Client: The target is a RidA family protein: MSNNFKSISTKNAPSPAGPYSQGIITDNYVFTAGQRPQDPITGEIKKDIKDQTYQVIKNIESILKEADCSLKDVVRTTVYLSDIKYFDEMNSVYKEIFSKPFPTRTTIGVQLRGIDIEIDAIALKNNI
The starting antibody Fv is: VH: QVQLQESGPGLVKPSETLSLTCTVSGFTQLVIRIHWVRQAPGKGLEWLGVISNSGRTNYNTPFTSRLTISVDTSKNQFSLKLSSVTAADTAVYYCARSESRALGHWGQGTLVTVSS VL: EIVLTQSPDFQSVTPKEKVTITCRASQSVRDRLHWYQQKPDQSPKLLIKHVDELESGIPSRFSGSGSGTDFTLTINSLEAEDAATYYCQQSTTVPLTFGQGTKLEIK

Structure prediction before any mutation:
């Protein structure tokens, strides 16, 4: 069993709110924790779902940058919405920020605490 | 601000080993990748290889038998050794740092001349 | 190995003109195609990454387009300081490869 992974810790994404890492670098993949839509500097969470979606994806990007990865390296996302009614507005921001080929994705409605969106991501670690 | 500086002898005799060092500063990221690229006088750019700060490398195919790229993480130094050099290895040698697969930061380059 | 072929090899141009430089890849590089400028006795400088993303500090007269195997660098209204050699470069597959270069001179 391999234990050769590194944790990511950056001030450019929200600090962990519990016993988890912001991200984990393995041999072939980089994983992010589910990101809340909080500005890591001001602590603000915007009310509008589009603004929250943008902030969540920016937080993911900041974590990936520590591993020299970008959103173009993302192969998988899971999108958690406080209400599935937000699907179209979330999707409009999502498609502006991600580019082809798009990651695989699951989008579900679930109960969230004081936020309307959370996303986690898996990226391919590249060698160049 | 990221800075890269190549250093090493500017003159190397044929059949000997070319040895260069790239000193890198100003980065804050956990993973960094340093590339070596060379340019013969009046010619285009030729990619030699890449190393991450974990020590993992990839070499351009013609160089796999002669090229060693290494890292000393305690000194933030990345080294290139090219053995059995000939006049064809005369070039300006650059180190460059990639960000998201693009070479955004380059050293100033150092000319290495292979001559008797 | 992915071969990148630029066109033209050399062009002499008048200031204020629009210049286009093409880069054709021997196989798809998707969107991992970058453009560099190199002035005499200087290091290469990244202009555009990932086909069309302008690097910070680069003038907006530079733009990139294309996909897959066919890519274009455009300089809209050339300035004297743009005299340089331009290279495309792919980072999809090891080994990383550069185009042969396009030299622009000012008339």
């Amino acid at each position: 069993m391999s234990n050769n992974f590194k944790s990511i810790s950056t001030k450019n994404a929200p600090s962990p709110a519990g016993p988890y890492s912001q991200g984990i670098i393995t041999d072939n993949y980089v994983f992010t924790a589910g990101q809340r839509p909080q500005d890591p500097i001001t602590g603000e969470i915007k009310k509008d779902i589009k603004d929250q979606t943008y902030q969540v994806i920016k937080n993911i990007e900041s974590i990936l940058k520590e591993a020299d990865c970008s959103l173009k390296d993302v192969v998988r996302t899971t999108v958690y919405l406080s209400d599935i009614k937000y699907f179209d507005e979330m999707n409009s921001v999502y498609k502006e920020i991600f580019s082809k080929p798009f990651p695989t994705r699951t989008t579900i409605g679930v109960q969230l605490r004081g936020i309307d969106i959370e996303i986690d991501a898996i990226a391919l670690k590249n060698n160049i | 601000q990221v800075q890269l500086q190549e250093s090493g002898p500017g003159l190397v005799k044929p059949s000997e080993t070319l040895s260069l060092t790239c000193t890198v500063s100003g980065f804050t990221q956990l993973v960094i990748r340093i590339h070596w690229v060379r340019q013969a006088p009046g010619k285009g750019l030729e990619w030699l290889g890449v190393i991450s700060n974990s020590g993992r490398t990839n070499y351009n195919t013609p160089f796999t038998s002669r090229l060693t790229i290494s890292v000393d993480t305690s000194k933030n130094q990345f080294s290139l050794k090219l053995s059995s050099v000939t006049a064809a290895d005369t070039a300006v040698y650059y180190c460059a740092r990639s960000e998201s697969r693009a070479l955004g930061h380059w050293g100033q380059g150092t000319l290495v001349t292979v001559s008797s | 190995e992915i071969v990148l072929t630029q066109s033209p090899d050399f062009q002499s141009v008048t200031p204020k003109e629009k210049v286009t430089i093409t880069c054709r890849a021997s196989q798809s590089v998707r969107d991992r195609l970058h453009w560099y400028q190199q002035k005499p006795d200087q290091s290469p400088k990244l202009l555009i990454k990932h086909v069309d993303e302008l690097e910070s500090g680069i003038p907006s007269r530079f733009s990139g387009s294309g996909s897959g195997t066919d890519f274009t660098l455009t300089i809209n209204s050339l300035e004297a300081e743009d005299a340089a050699t331009y290279y495309c470069q792919q980072s999809t597959t090891v080994p990383l490869t550069f185009g042969q270069g396009t030299k622009l001179e000012i008339k």

Consultant: All structures and binding effects here are computed estimates, untested by experiment.

Client: With each chain numbered sequentially, VH Leu30 rests against target Lys6 and Ile25 and pairs backbones with Glu66. VL Val51 has no stable contact. Rate VH L30P with VL V51A.

Consultant: Harmful, most likely, so both are dropped. VH Pro30 loses target Lys6, and neither it nor VH Val31 pairs with target Glu66. Proline's missing amide hydrogen may be responsible.

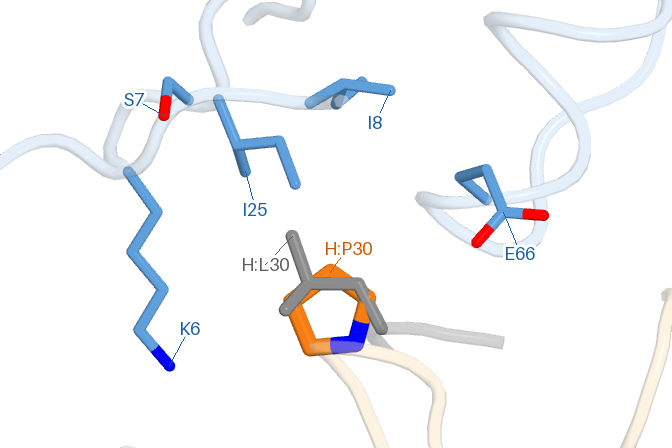
VH L30P beside target Lys6, Ile25 and Glu66, with the old side chain gray, the new one orange and the target blue. These views use one predicted model apiece and draw its polar contacts as dashes; the description keeps to bonds found in a majority of the models.

Client: VH Ser100, in CDR-H3, hydrogen-bonds to target Asp68 through its backbone. Does VH S100A with VL V51A bind more tightly than the running best?

Consultant: Yes, tighter binding is predicted, and both carry forward. The backbone bond stays, and VH Val50 now meets target Ile128. Alanine may fit better, though neither edit is isolated.

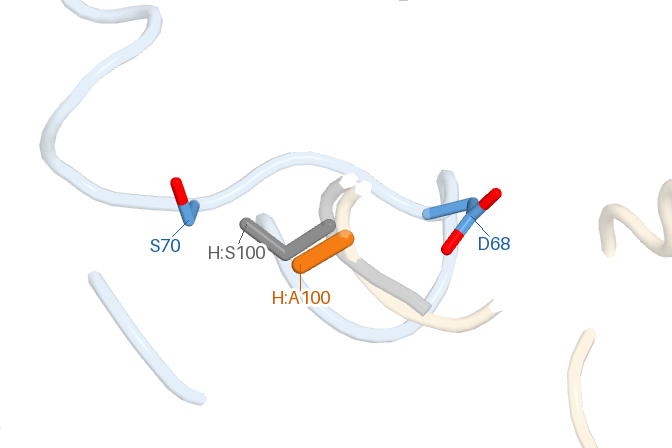
VH S100A beside target Asp68 and Ser70.

Client: VH Val31 pairs backbones with target Glu66 and touches Ala67 and Asp68, while VL Thr93 grazes target Ile128. Any binding penalty from VH V31W with VL T93W?

Consultant: Yes, a large predicted penalty, so neither stays. The antibody can no longer be placed reliably. Tryptophan may be too bulky at either position.

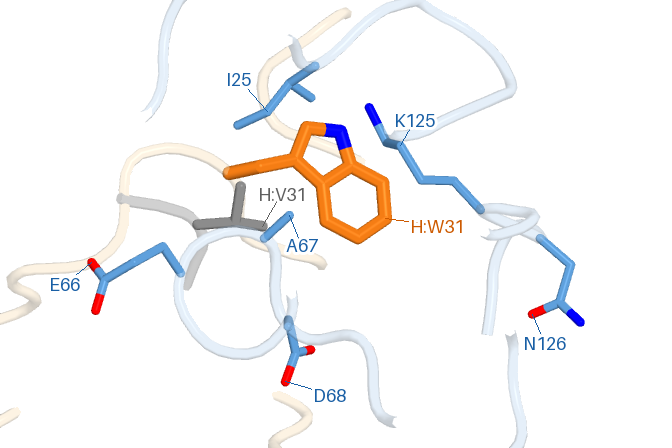
VH V31W with target Glu66, Ala67 and Asp68.

Client: VL Arg32, in CDR-L1, forms a salt bridge with target Asp73. Rate VL R32F.

Consultant: Beneficial, most likely, and it joins the running best. The ring lies against target Lys72, and VH Ser98 gains a hydrogen bond to target Asp68. Covering lysine's hydrocarbon stem may be worth more than the bridge.

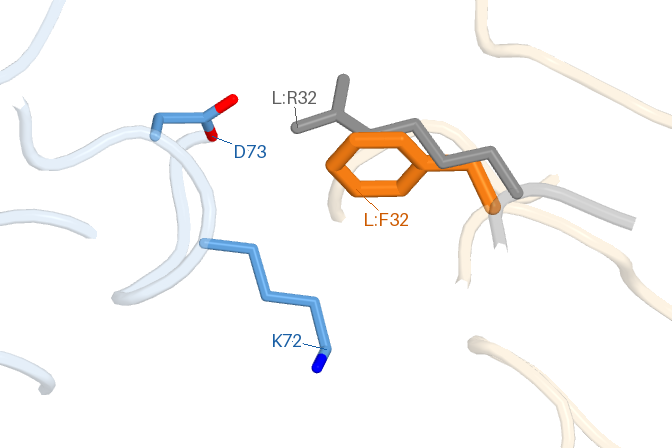
VL R32F beside target Lys72 and Asp73.

Client: VH Ser98 has that new bond, and VH Arg101 bridges to target Asp73 and touches Asn126. Do VH S98R and R101Y tighten binding?

Consultant: No, predicted binding is weaker, and both are dropped. VH Arg98 bonds to target Asp68, Asn126 and Ile128, and VH Tyr101 to target Asp73 and Asn126. These gains may not repay losing the bridge and VH Ala100's backbone bond.

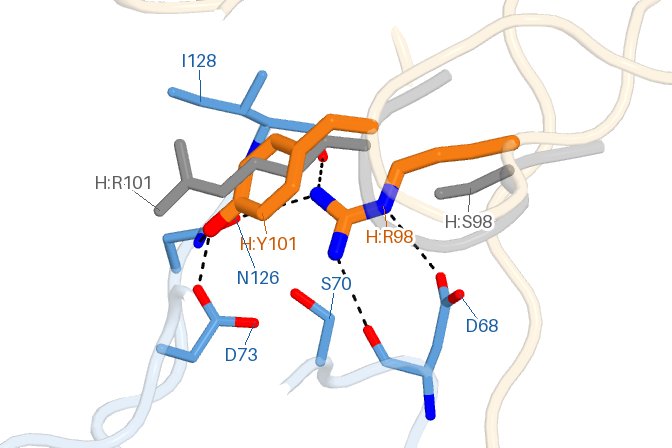
VH S98R and R101Y among target Asp68, Asp73, Asn126 and Ile128.

Client: VH Gln29 only brushes target Lys65, Glu66 and Asp68, as VL Thr93 does target Ile128. Any penalty from VH Q29P with VL T93R?

Consultant: Yes, a penalty is expected, so neither stays. Both positions remain peripheral, and the contacts don't explain the loss.

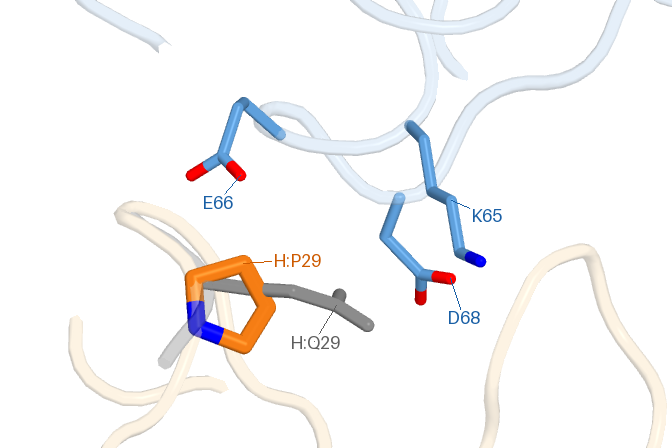
VH Q29P near target Lys65, Glu66 and Asp68.

Client: In CDR-H2, VH Ser54 has no lasting contact, and VH Arg56 hydrogen-bonds to target Asn127. Rate VH S54D with R56K.

Consultant: Beneficial, most likely, and both carry forward. VH Asp54 skims target Lys125, VH Lys56 skims target Asp27, and VH Leu30 regains a hydrogen bond to target Glu66. Loose pairing of opposite charges may help.

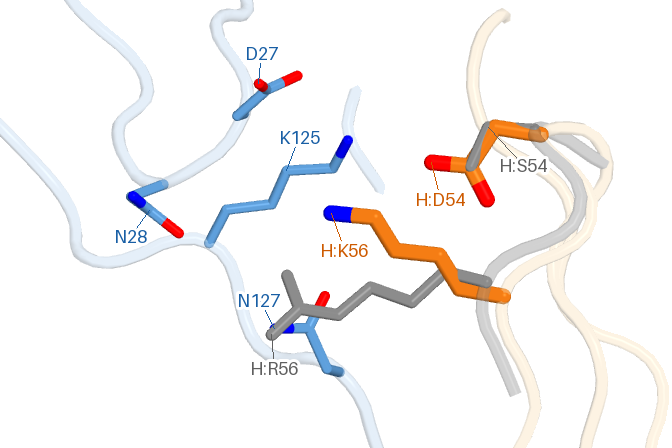
VH S54D and R56K near target Asp27, Lys125 and Asn127.

Client: VL Asp31 lies against target Lys72, forming a salt bridge, and hydrogen-bonds to target Ser99. Does VL D31Q bind more tightly than the running best?

Consultant: No, predicted binding is essentially unchanged, so aspartate stays. Glutamine keeps the packing and hydrogen bond, while VL Glu53 takes over the bridge, perhaps compensating.

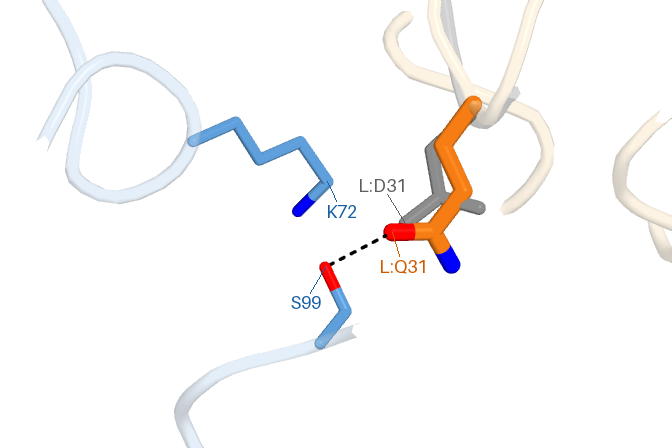
VL D31Q beside target Lys72 and Ser99.

Client: VH Ala100's backbone bonds to target Asp68, and VL His50 touches target Lys72. Any penalty from VH A100L with VL H50Q?

Consultant: Yes, a large one is predicted, and both are dropped. Leucine presses against target Asp68, Cys69 and Ser70, and glutamine bonds to target Lys72. Hydrogen bonds elsewhere to target Glu66, Asp68 and Ser99 vanish, suggesting that the added bulk shifts the interface.

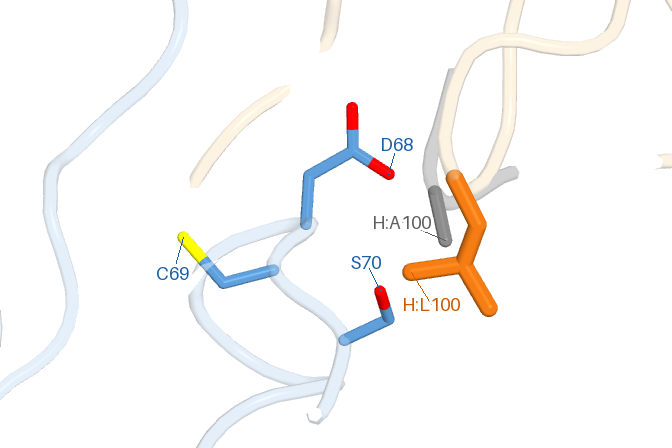
VH A100L beside target Asp68, Cys69 and Ser70.

Client: VL Arg30 bonds to target Lys72's backbone and touches Pro101, while VL Glu53 grazes that lysine. Rate VL R30V with E53D.

Consultant: Harmful, most likely, so neither stays. Valine only skims target Lys100 and Pro101, and aspartate makes no stable contact. The shorter side chains probably lack the reach.

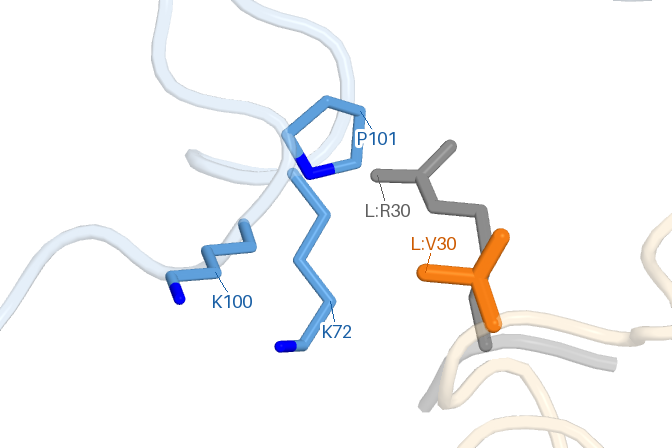
VL R30V near target Lys72, Lys100 and Pro101.

Client: VH Arg33 bridges to target Asp68 and bonds to Asn126's backbone. VH Ala100 also holds that aspartate. Do VH R33E and A100Y tighten binding?

Consultant: No, predicted binding is far weaker, and both are dropped. Tyrosine bonds to target Ser70, Asp73 and Asn126, but VH Arg101 loses its bridge, and glutamate puts negative charge beside target Asp68. Repulsion and crowding could both contribute.

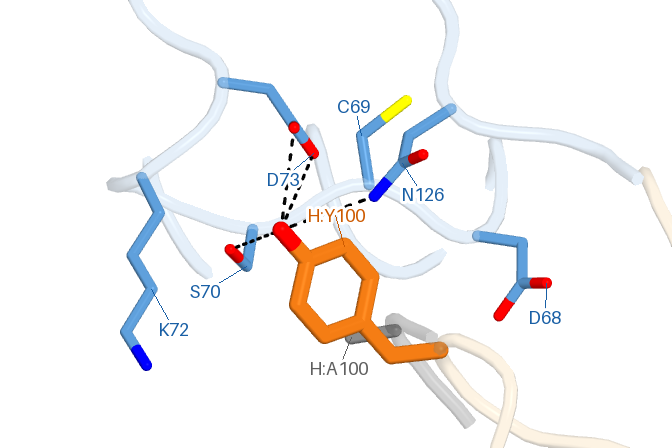
VH A100Y among target Asp68, Ser70, Asp73 and Asn126.

Client: VH Asp54 brushes target Lys125, and VL Arg30 reaches target Lys72 and Pro101. Any penalty from VH D54P with VL R30G?

Consultant: Yes, a large expected penalty, so neither stays. Both positions lose touch with the target. Proline's rigidity and glycine's flexibility may also disturb their loops.

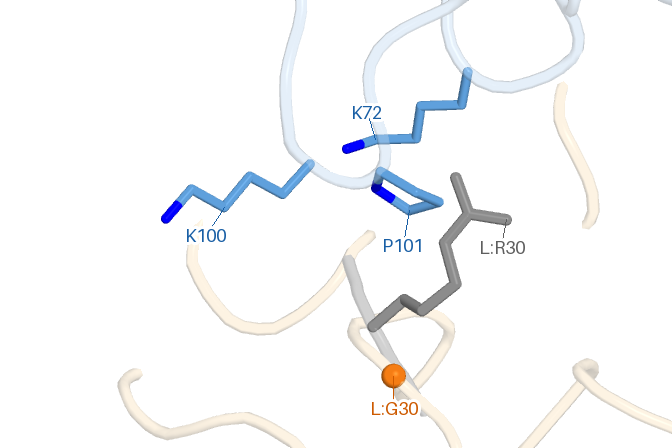
VL R30G with target Lys72, Lys100 and Pro101.

Client: VH Asn58 hydrogen-bonds to target Asn127's backbone. Rate VH N58L.

Consultant: Neutral, most likely, so asparagine stays. Leucine leans on the same residue, and VL Val94 meets target Ile128. Packing apparently offsets the lost bond.

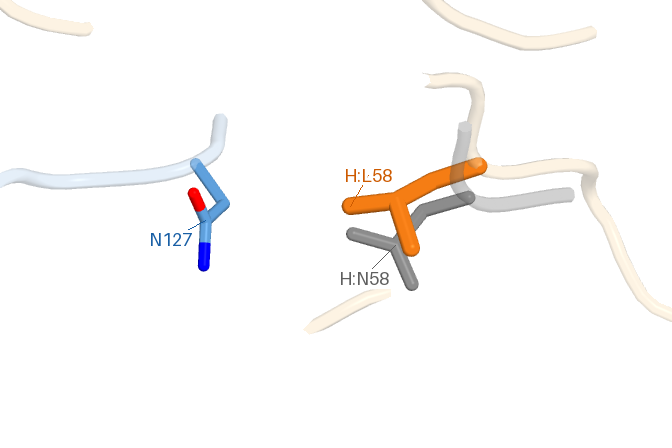
VH N58L beside target Asn127.

Client: VH Leu30 covers target Lys6 and Ile25, while VL Ser91 grazes target Ile128. Does VH L30A with VL S91M bind more tightly?

Consultant: No, modeled binding is far weaker, and both are dropped. Alanine makes backbone bonds to target Lys6 and Glu66 but loses leucine's packing, and methionine contacts target Ile128. Lost hydrophobic contact is a plausible cause, though methionine may contribute.

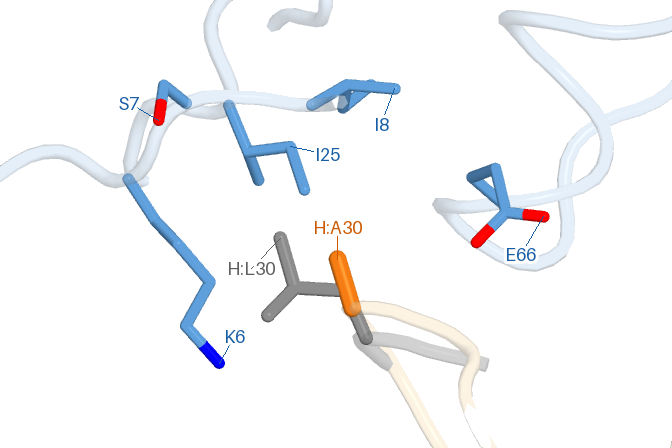
VH L30A near target Lys6, Ile25 and Glu66.

Client: VH Arg33 holds target Asp68 and Asn126, and VL Asp31 holds target Lys72 and Ser99. Any penalty from VH R33S with VL D31E?

Consultant: Yes, a predicted penalty, so neither stays. Glutamate preserves aspartate's contacts, but serine offers only a hydrogen bond to target Asp68, which loses its bonds to VH Ser98 and Ala100. Arginine's charge and reach are probably missed.

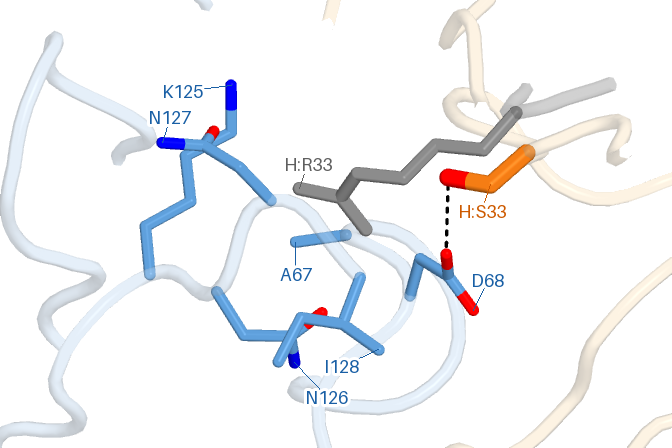
VH R33S near target Asp68 and Asn126.

Client: VH Ala100 bonds to target Asp68, and VL Phe32 covers target Lys72. Rate the reversions VH A100S and VL F32R.

Consultant: Harmful, most likely, and both are dropped. Serine keeps the backbone bond, arginine trades the packing for a bridge to target Asp73, and VH Ser98 releases target Asp68. This fits the earlier preference for phenylalanine, with serine's share unclear.

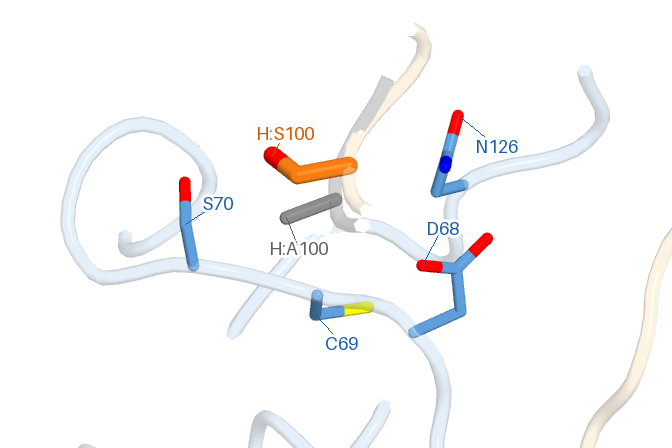
VH A100S beside target Asp68, Cys69 and Ser70.

Client: VH Leu30 sits against target Lys6 and Ile25, and VH Asn58 bonds to target Asn127. Do VH L30R and N58H tighten binding?

Consultant: No, weaker binding is predicted, so neither stays. Arginine retains the packing, histidine touches target Asn127 without bonding, and VL Asp31 releases target Ser99. Positive charge near target Lys6 may be unfavorable.

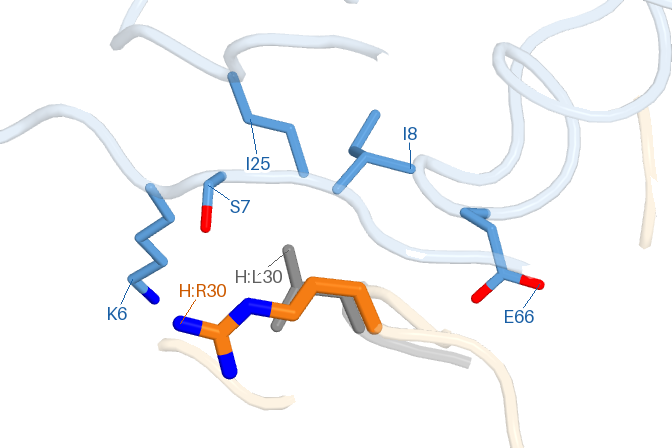
VH L30R beside target Lys6, Ile25 and Glu66.

Client: Which design is best overall?

Consultant: The one carrying VH S54D, R56K and S100A with VL R32F and V51A. Its interface is confidently modeled, and it is predicted to bind far better than the start: VH: QVQLQESGPGLVKPSETLSLTCTVSGFTQLVIRIHWVRQAPGKGLEWLGVISNDGKTNYNTPFTSRLTISVDTSKNQFSLKLSSVTAADTAVYYCARSEARALGHWGQGTLVTVSS VL: EIVLTQSPDFQSVTPKEKVTITCRASQSVRDFLHWYQQKPDQSPKLLIKHADELESGIPSRFSGSGSGTDFTLTINSLEAEDAATYYCQQSTTVPLTFGQGTKLEIK

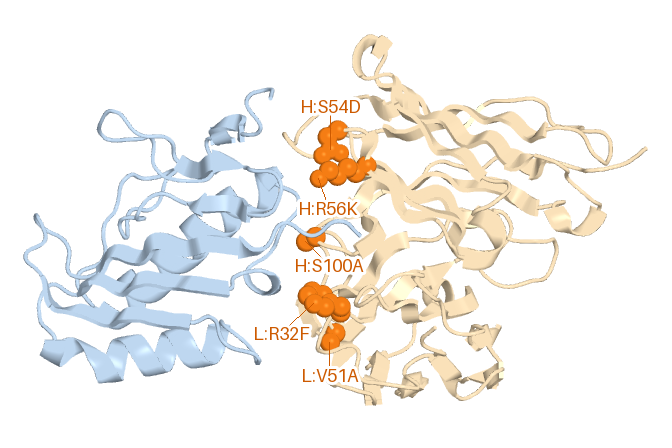
The final complex, with the target pale blue, the binder pale orange and the changed side chains as orange spheres.

Client: What does this target want from a binder?

Consultant: The predictions favor surrounding target Asp68 with a positive VH Arg33, a small polar VH Ser98 and the backbone of a compact VH Ala100. Aliphatic VH Leu30 and Val31 pair backbones with target Glu66, the leucine also covering target Lys6 and Ile25. Target Lys72 suits an aromatic VL Phe32, the one gain isolated, and a long VL Arg30, while VH Arg101 balances target Asp73. VH His35, VH Val50 and VL Leu96 cradle target Ile128.

VL position 31 tolerates glutamine, and VH position 58 leucine. The cautions come from paired edits, so they are less certain: avoid bulk at VH 31 and 100, proline, alanine or arginine at VH 30, an acidic or short side chain at VH 33, and shortening VL Arg30. Extra contacts alone do not ensure better predicted binding.